Side-chain swaps in a nanobody against an O-methyltransferase domain-containing protein

The target was an O-methyltransferase domain-containing protein from Thermodesulfobacteriota.

Target sequence: MTFIDGDIKNTELPKESFDLVILSNICHHEDTSGNMNLFKRAYKILVSGGRVAVNDFLVNNEHTGPPLSLLFRVMMLAMNPKGGVYSFEEYKSWLTKAGFKEITVYNPIPETYGDTAIIMGKK

Starting nanobody, numbered sequentially rather than by an antibody scheme: QVQLQESGGGLVQAGGSLRLSCAASGNISSNIPMGWYRQAPGKEREFVAAIFNDGWTLYADSVKGRFTISRDNAKNTVYLQMNSLKPEDTAVYYCASLGPYYWGQGTQVTVSS

The predicted pose of the binder on its target:
């Protein structure tokens, strides 16, 4: 059983070799194109039945809240113009296009309106 | 605001067993995936085990078959049962949320030969 955390962008990795790929606090540094590349790379290196897990900030589908995620988005735009904060539906769309199924979300601290969330997909 | 506290470490002879506990406090969902990591002196922290809210578990190859992760959601506690311990298992063991967002302070496990 093999596992990778975080370094998928910059490392040549073997196909169908990992049970779990974790993308923690890296998706907000990328725009749509960058995230599609990350998820396609994660899909490629996972075994059948393997999972991807994204840990990052969420906004609602209208991009009008929650307030802490919107504040983080403003900080990201100032620091990294390619970055952003995305909704569950945006992540679900990208993960589905990359080939993942059974896309789910878990919010670790609900009172912070998606301070962070874990979004999972299965290969 | 979230705190993770490990306990149950100690000194044990090779071949022995220990059970680690990780109590979560603060305002954290009891359904988040949780895991264990370890760090030996002079080495990078490495993944040991994870447990997901649907019961799926994942283990590093070096511990598979010897360690078992479990959780008691009512107590907001994650466990690591460590059997057939080897000197190579000597490390500080950390409880963490998946994709490590929150970390405990760690508990020392020392396995003598």
């Amino acid at each position: 059983m093999t596992f990778i955390d975080g370094d998928i962008k910059n490392t040549e990795l073997p196909k169908e070799s990992f049970d779990l790929v974790i993308l923690s606090n890296i998706c907000h540094h990328e725009d749509t194109s960058g995230n599609m590349n990350l998820f396609k790379r994660a899909y490629k290196i996972l075994v059948s039945g393997g999972r991807v897990a994204v840990n990052d900030f969420l906004v609602n589908n209208e991009h009008t809240g929650p307030p802490l995620s919107l504040l983080f988005r403003v900080m990201m735009l100032a620091m990294n113009p390619k970055g952003g904060v995305y909704s569950f539906e945006e992540y679900k769309s990208w993960l589905t296009k990359a080939g993942f199924k059974e896309i789910t979300v878990y919010n670790p601290i609900p009172e912070t309106y998606g301070d962070t969330a874990i979004i999972m997909g299965k290969k | 605001q979230v705190q993770l506290q490990e306990s149950g470490g100690g000194l044990v002879q090779a071949g022995g067993s220990l059970r680690l506990s990780c109590a979560a406090s603060g305002n954290i969902s009891s359904n988040i995936p949780m895991g264990w990591y370890r760090q030996a002196p002079g080495k990078e922290r490495e993944f040991v085990a994870a447990i997901f809210n649907d019961g799926w578990t994942l283990y590093a190859d070096s511990v598979k078959g010897r360690f078992t992760i479990s959780r008691d959601n009512a107590k907001n506690t994650v466990y690591l049962q460590m059997n057939s311990l080897k000197p190579e298992d000597t490390a500080v063991y950390y409880c963490a949320s998946l994709g490590p967002y929150y970390w405990g302070q760690g508990t020392q496990v020392t396995v003598s030969s």

All structures here were predicted, and each effect reflects a model's rating of the interface rather than a measurement.

The first round combined N53D in the nanobody's CDR2 with Y101E in CDR3. N53 had rested against target Y106 and hydrogen-bonded to it, while Y101 had hydrogen-bonded to target D115. The variant was predicted to bind more tightly and became the working design. D53 kept both interactions, E101 only grazed target N55, binder Y102 took over the bond to target D115, and binder V2 met target I109. That rearrangement may have helped, but neither swap could be credited alone.

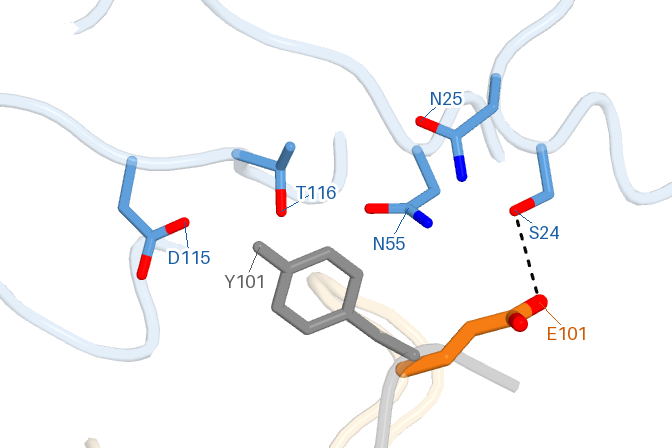
Y101E, with the old side chain in gray, the new one in orange, and target S24, N25, N55, D115 and T116 in blue. These views use one predicted model apiece and draw its polar contacts as dashes; the text follows the consensus of the predictions, so the two can differ.

Round two paired N31I in CDR1 with F52W in CDR2. N31 had leaned on target Y106, and F52 on target L20 and M120. The pair came out behind in the prediction. W52 reached the same partners, but I31 hardly met Y106, and binder V2 and I32 lost touch with target I109 and P108, respectively. Either the larger ring or the branched isoleucine could have nudged the nanobody off that loop.

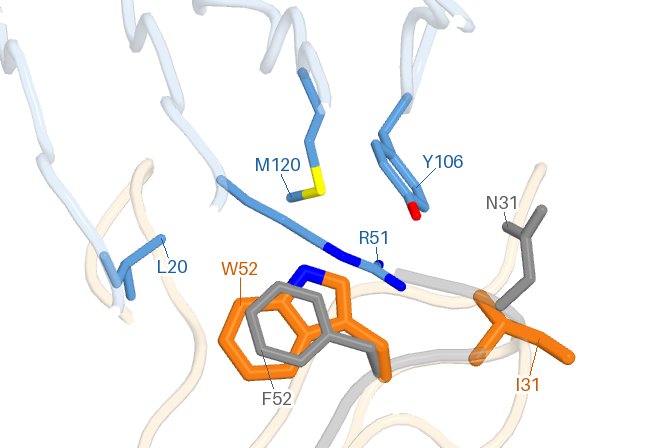
F52W and N31I, with target L20, R51, Y106 and M120.

Next came D54L, at a CDR2 aspartate that formed salt bridges with target R51 and K122. The predicted effect was strongly negative, and the model could no longer place the nanobody reliably. Leucine is similar in shape but uncharged, so it probably left two basic side chains without their partner.

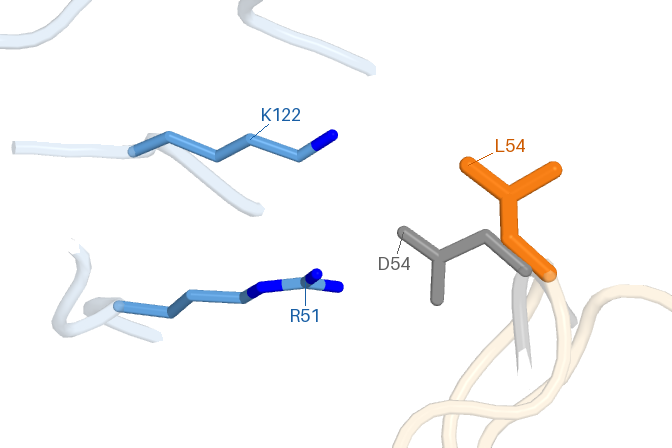
D54L laid onto the earlier design's pose, beside target R51 and K122.

Round four tried G99K in CDR3, where the glycine backbone hydrogen-bonded to target N55. This variant was predicted to bind much more weakly. The nanobody adopted a different pose, with K99 against target T104 and Y106. The original arrangement likely depended on glycine's small size or its backbone freedom.

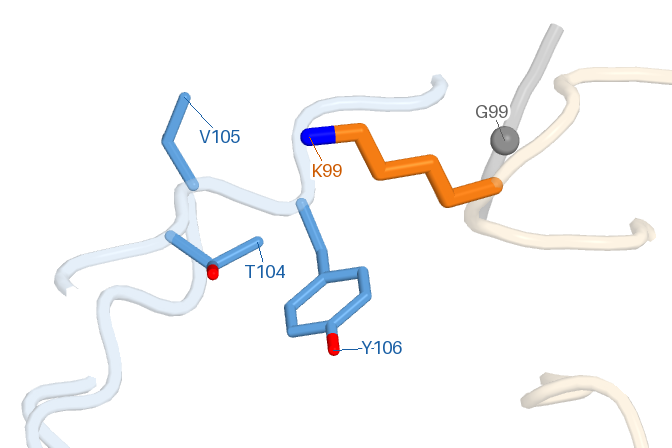
G99K, with the old binder laid onto the new pose near target T104, V105 and Y106.

In round five, L58F replaced a CDR2 leucine that lay against target D19 and L20. The predicted effect was negative. Phenylalanine touched the same two residues, so the contacts did not explain the loss, although a flat ring may have fitted less neatly than leucine.

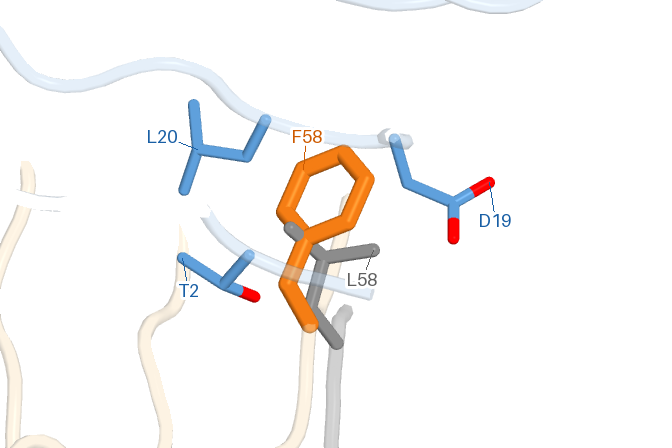
L58F, with target T2, D19 and L20.

Round six made two CDR2 swaps, F52P and W56Y. F52 had covered target L20 and M120, and W56 had lain against target D19 and R51. The variant came out far behind in the prediction, with no dependable placement on the target. Proline could have distorted the loop while both swaps reduced its aromatic surface, but this round did not separate their effects.

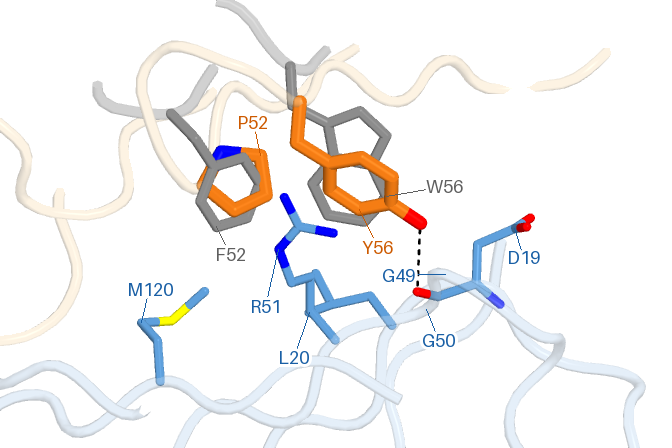
W56Y and F52P, with target D19, L20, G49, G50, R51 and M120.

Round seven tested Y102F in CDR3. The tyrosine had contacted target P108 and I109 and hydrogen-bonded to target D115. Predicted binding was essentially unchanged, and the working design kept its tyrosine. F102 held on to I109 alone, while binder S29 gained a hydrogen bond to the backbone of target N107. The hydroxyl seemed dispensable, or else the new bond offset its loss.

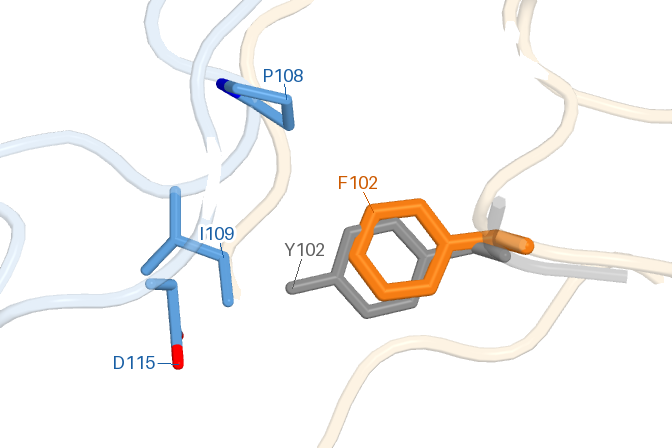
Y102F, with target P108, I109 and D115.

The swap in round eight was L98Y, at a CDR3 leucine that sat against I22 on a target strand. The nanobody was predicted to bind far more weakly, and no convincing complex emerged. A longer, rigid side chain with a polar tip was probably hard to accommodate on that hydrophobic surface.

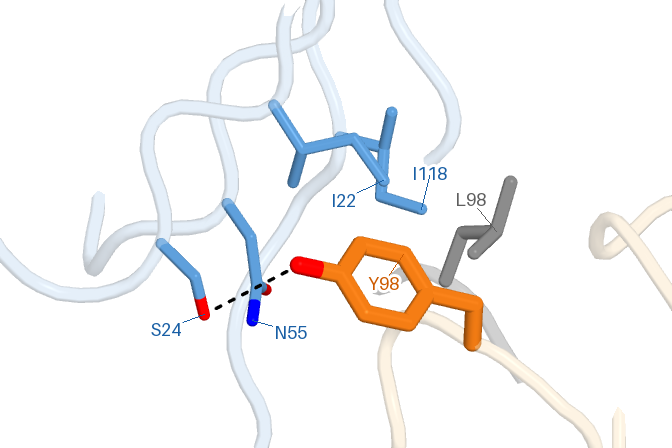
L98Y, with target I22, S24, N55 and I118.

Round nine applied E101I to the CDR3 glutamate that only brushed target N55. It came out behind in the prediction. Isoleucine actually made more local contact, reaching target N55, A117 and I118, but binder V2 and I32 came away from target I109 and P108. The new packing may have come at the expense of the fit along that target loop.

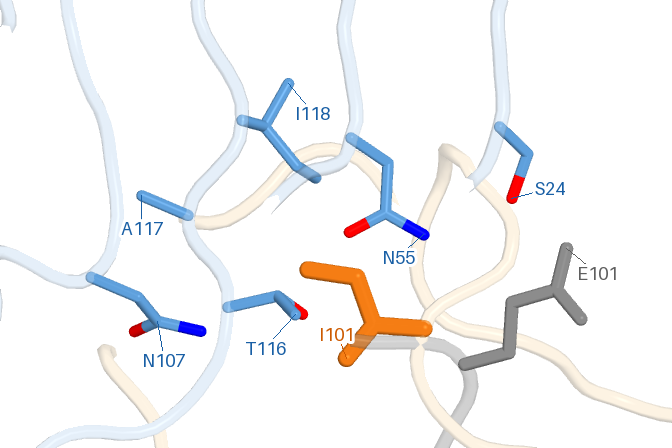
E101I, with target S24, N55, N107, T116, A117 and I118.

Round ten introduced Y102S, at the CDR3 tyrosine that engaged target P108, I109 and D115. The predicted effect was negative. Serine found no consistent partner, and binder V2 again lost target I109. Since phenylalanine had been tolerated here, the ring's packing appeared to matter more than having a hydroxyl.

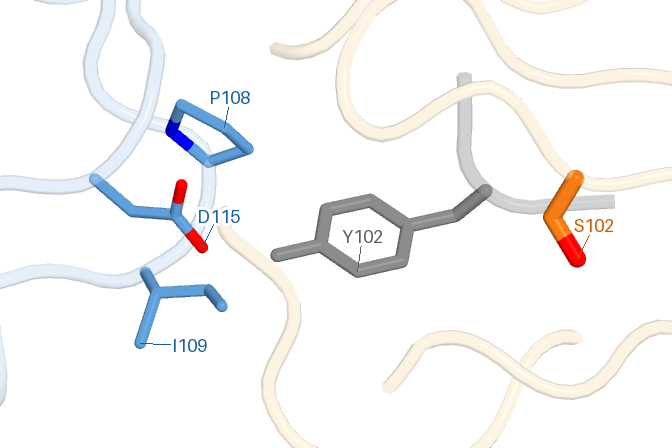
Y102S, with target P108, I109 and D115.

In round eleven, W56Y was made alone, changing the CDR2 tryptophan that spanned target D19 and R51. The variant was predicted to bind more weakly. Tyrosine retained R51 but not D19, and binder F52 now also touched R51. The smaller ring apparently could not cover as much of this surface as the indole had.

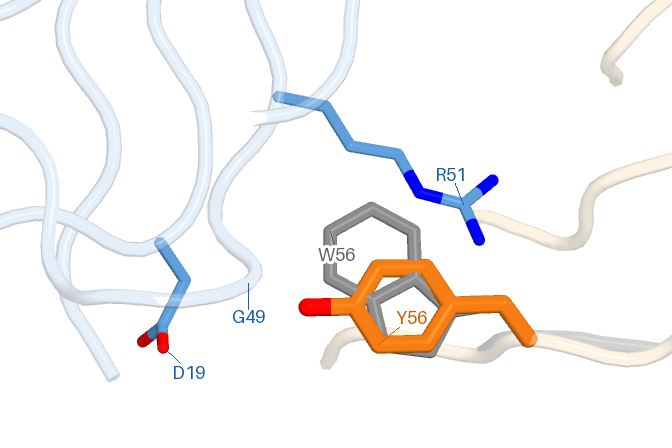
W56Y, with target D19, G49 and R51.

Round twelve joined P33F in CDR1 to W56D in CDR2. P33 had rested on target Y106, and W56 on target D19 and R51. The predicted effect was large and negative, and the binding mode became uncertain. Aspartate might have paired with R51, but it removed the broad ring and brought a negative charge near D19. Phenylalanine could also have crowded CDR1, so the cause remained unresolved.

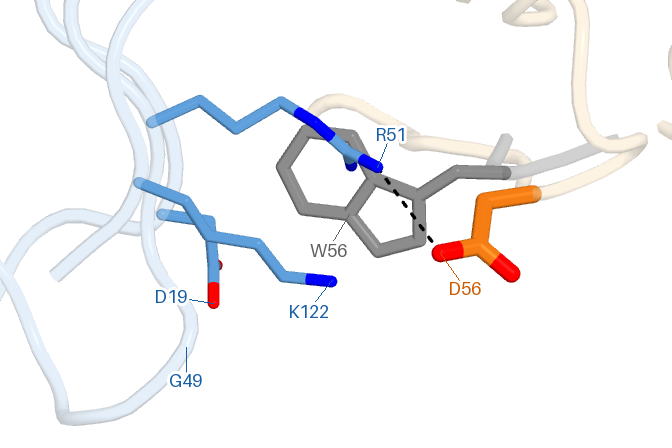
W56D, with target D19, G49, R51 and K122.

Round thirteen combined I28F in CDR1 with L98Y in CDR3. I28 had made only glancing contact with target P108, while L98 sat on target I22. The pair came out far behind in the prediction and yielded no trustworthy pose. L98Y had done the same alone, so little could be learned about I28F beyond its failure to rescue the complex.

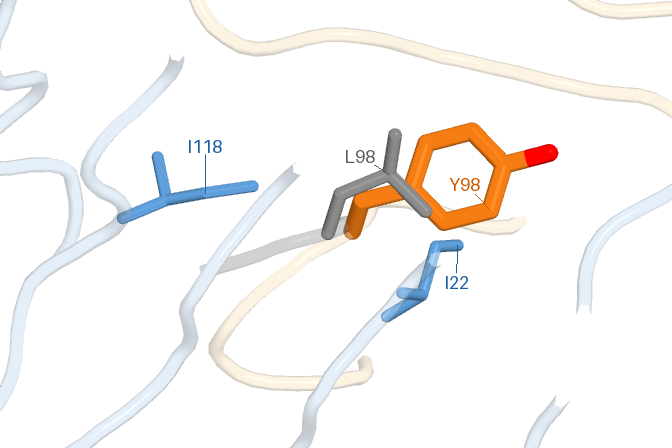
L98Y, with target I22 and I118.

In round fourteen, I32H in CDR1 accompanied W56Y in CDR2. I32 had nestled against target P108 and I118, and W56 against target D19 and R51. The variant was predicted to bind much more weakly and could not be positioned with confidence. W56Y alone had been less damaging, which implicated the histidine or the combination. A polar imidazole plausibly suited those two nonpolar partners less well than isoleucine did.

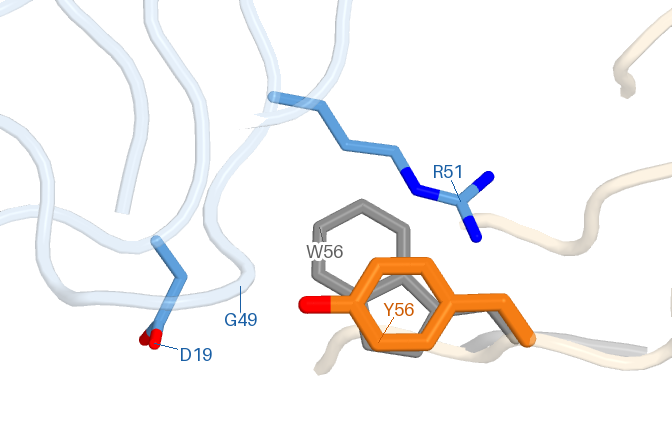
W56Y, with target D19, G49 and R51.

Round fifteen tried F52Q, at the CDR2 phenylalanine lying on target L20 and M120. It came out far ahead in the prediction and was carried into the working design. Glutamine kept the M120 contact and added hydrogen bonds to target R51 and Y106. Binder W56 now reached target L20, and binder P33 reached target M120. The likely explanation was that glutamine satisfied polar groups at the rim of a hydrophobic patch while its neighbours took over the packing. The gain came even though binder D54 lost its salt bridge to target K122 and sat near the like charge of target E102.

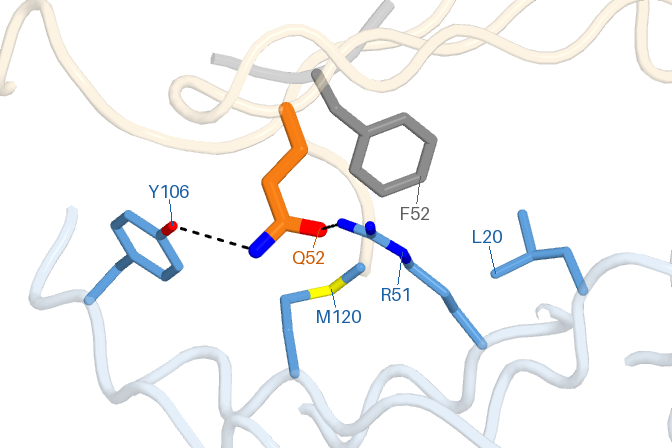
F52Q, with target L20, R51, Y106 and M120.

On that background, round sixteen made N27D in CDR1 and W56Y in CDR2. N27 had touched target P110, and W56 had covered target L20 and R51. The predicted effect was strongly negative, leaving no reliable pose. The tryptophan may have mattered more now that it covered L20 in place of F52, but the new charge in CDR1 could also have contributed.

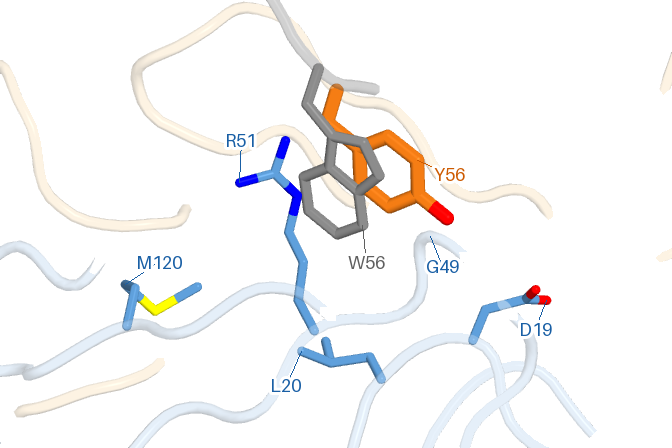
W56Y, with target D19, L20, G49, R51 and M120.

Round seventeen paired N27W in CDR1 with G99H in CDR3. N27 had lain against target P110, and the G99 backbone had hydrogen-bonded to target S24. The variant was predicted to bind far more weakly. W27 met target E111 instead, and H99 pressed against target I22, S24 and N55 without the backbone bond. Together with G99K, this suggested that bulk at binder position 99 was poorly tolerated, though the tryptophan's share was unknown.

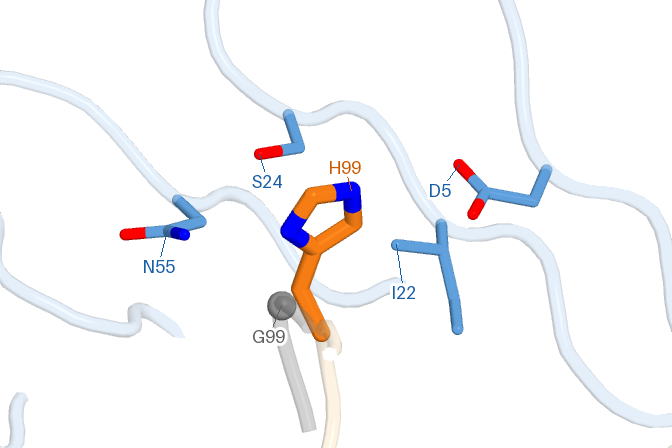
G99H, with target D5, I22, S24 and N55.

The best design overall was the one from round fifteen. It carried F52Q, N53D and Y101E and was predicted to bind much more tightly than the starting nanobody, with a confidently modelled interface.

Final sequence: QVQLQESGGGLVQAGGSLRLSCAASGNISSNIPMGWYRQAPGKEREFVAAIQDDGWTLYADSVKGRFTISRDNAKNTVYLQMNSLKPEDTAVYYCASLGPEYWGQGTQVTVSS

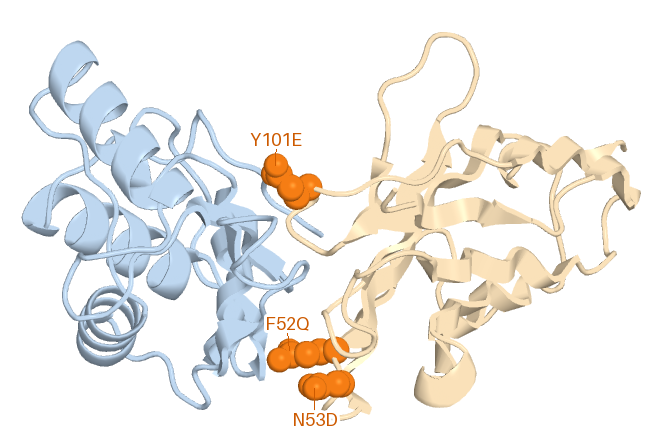
The whole final complex, with the target in pale blue, the binder in pale orange and the side chains changed by F52Q, N53D and Y101E as orange spheres.

The predictions favored a binder that covered the hydrophobic strand residues L20, I118 and M120 of the target while offering polar partners to its R51 and Y106. In CDR2, that meant glutamine at 52 to bond with both, an acidic residue at 54 facing target R51, a broad tryptophan at 56, and leucine rather than phenylalanine at 58. Binder D53 also bonded to target Y106, though it was only introduced alongside E101. In CDR1, the compact, nonpolar I32 and P33 supplied packing against target P108, Y106, I118 and M120, but neither was varied alone.

In CDR3, the predictions favored leucine at 98, which ended up against target M120, and glycine at 99, whose backbone bonded to target S24. They preferred glutamate to isoleucine at 101, where the final model showed hydrogen bonds to target N25 and N55, and an aromatic ring at 102 against target I109. The changes to avoid in the binder were removing the charge at 54, shrinking the ring at 56, losing the ring at 102, and adding bulk at 58, 98 or 99. Extra hydrophobic contact did not by itself improve predicted binding, and the largest gain came from a polar side chain placed where the target could hydrogen-bond to it.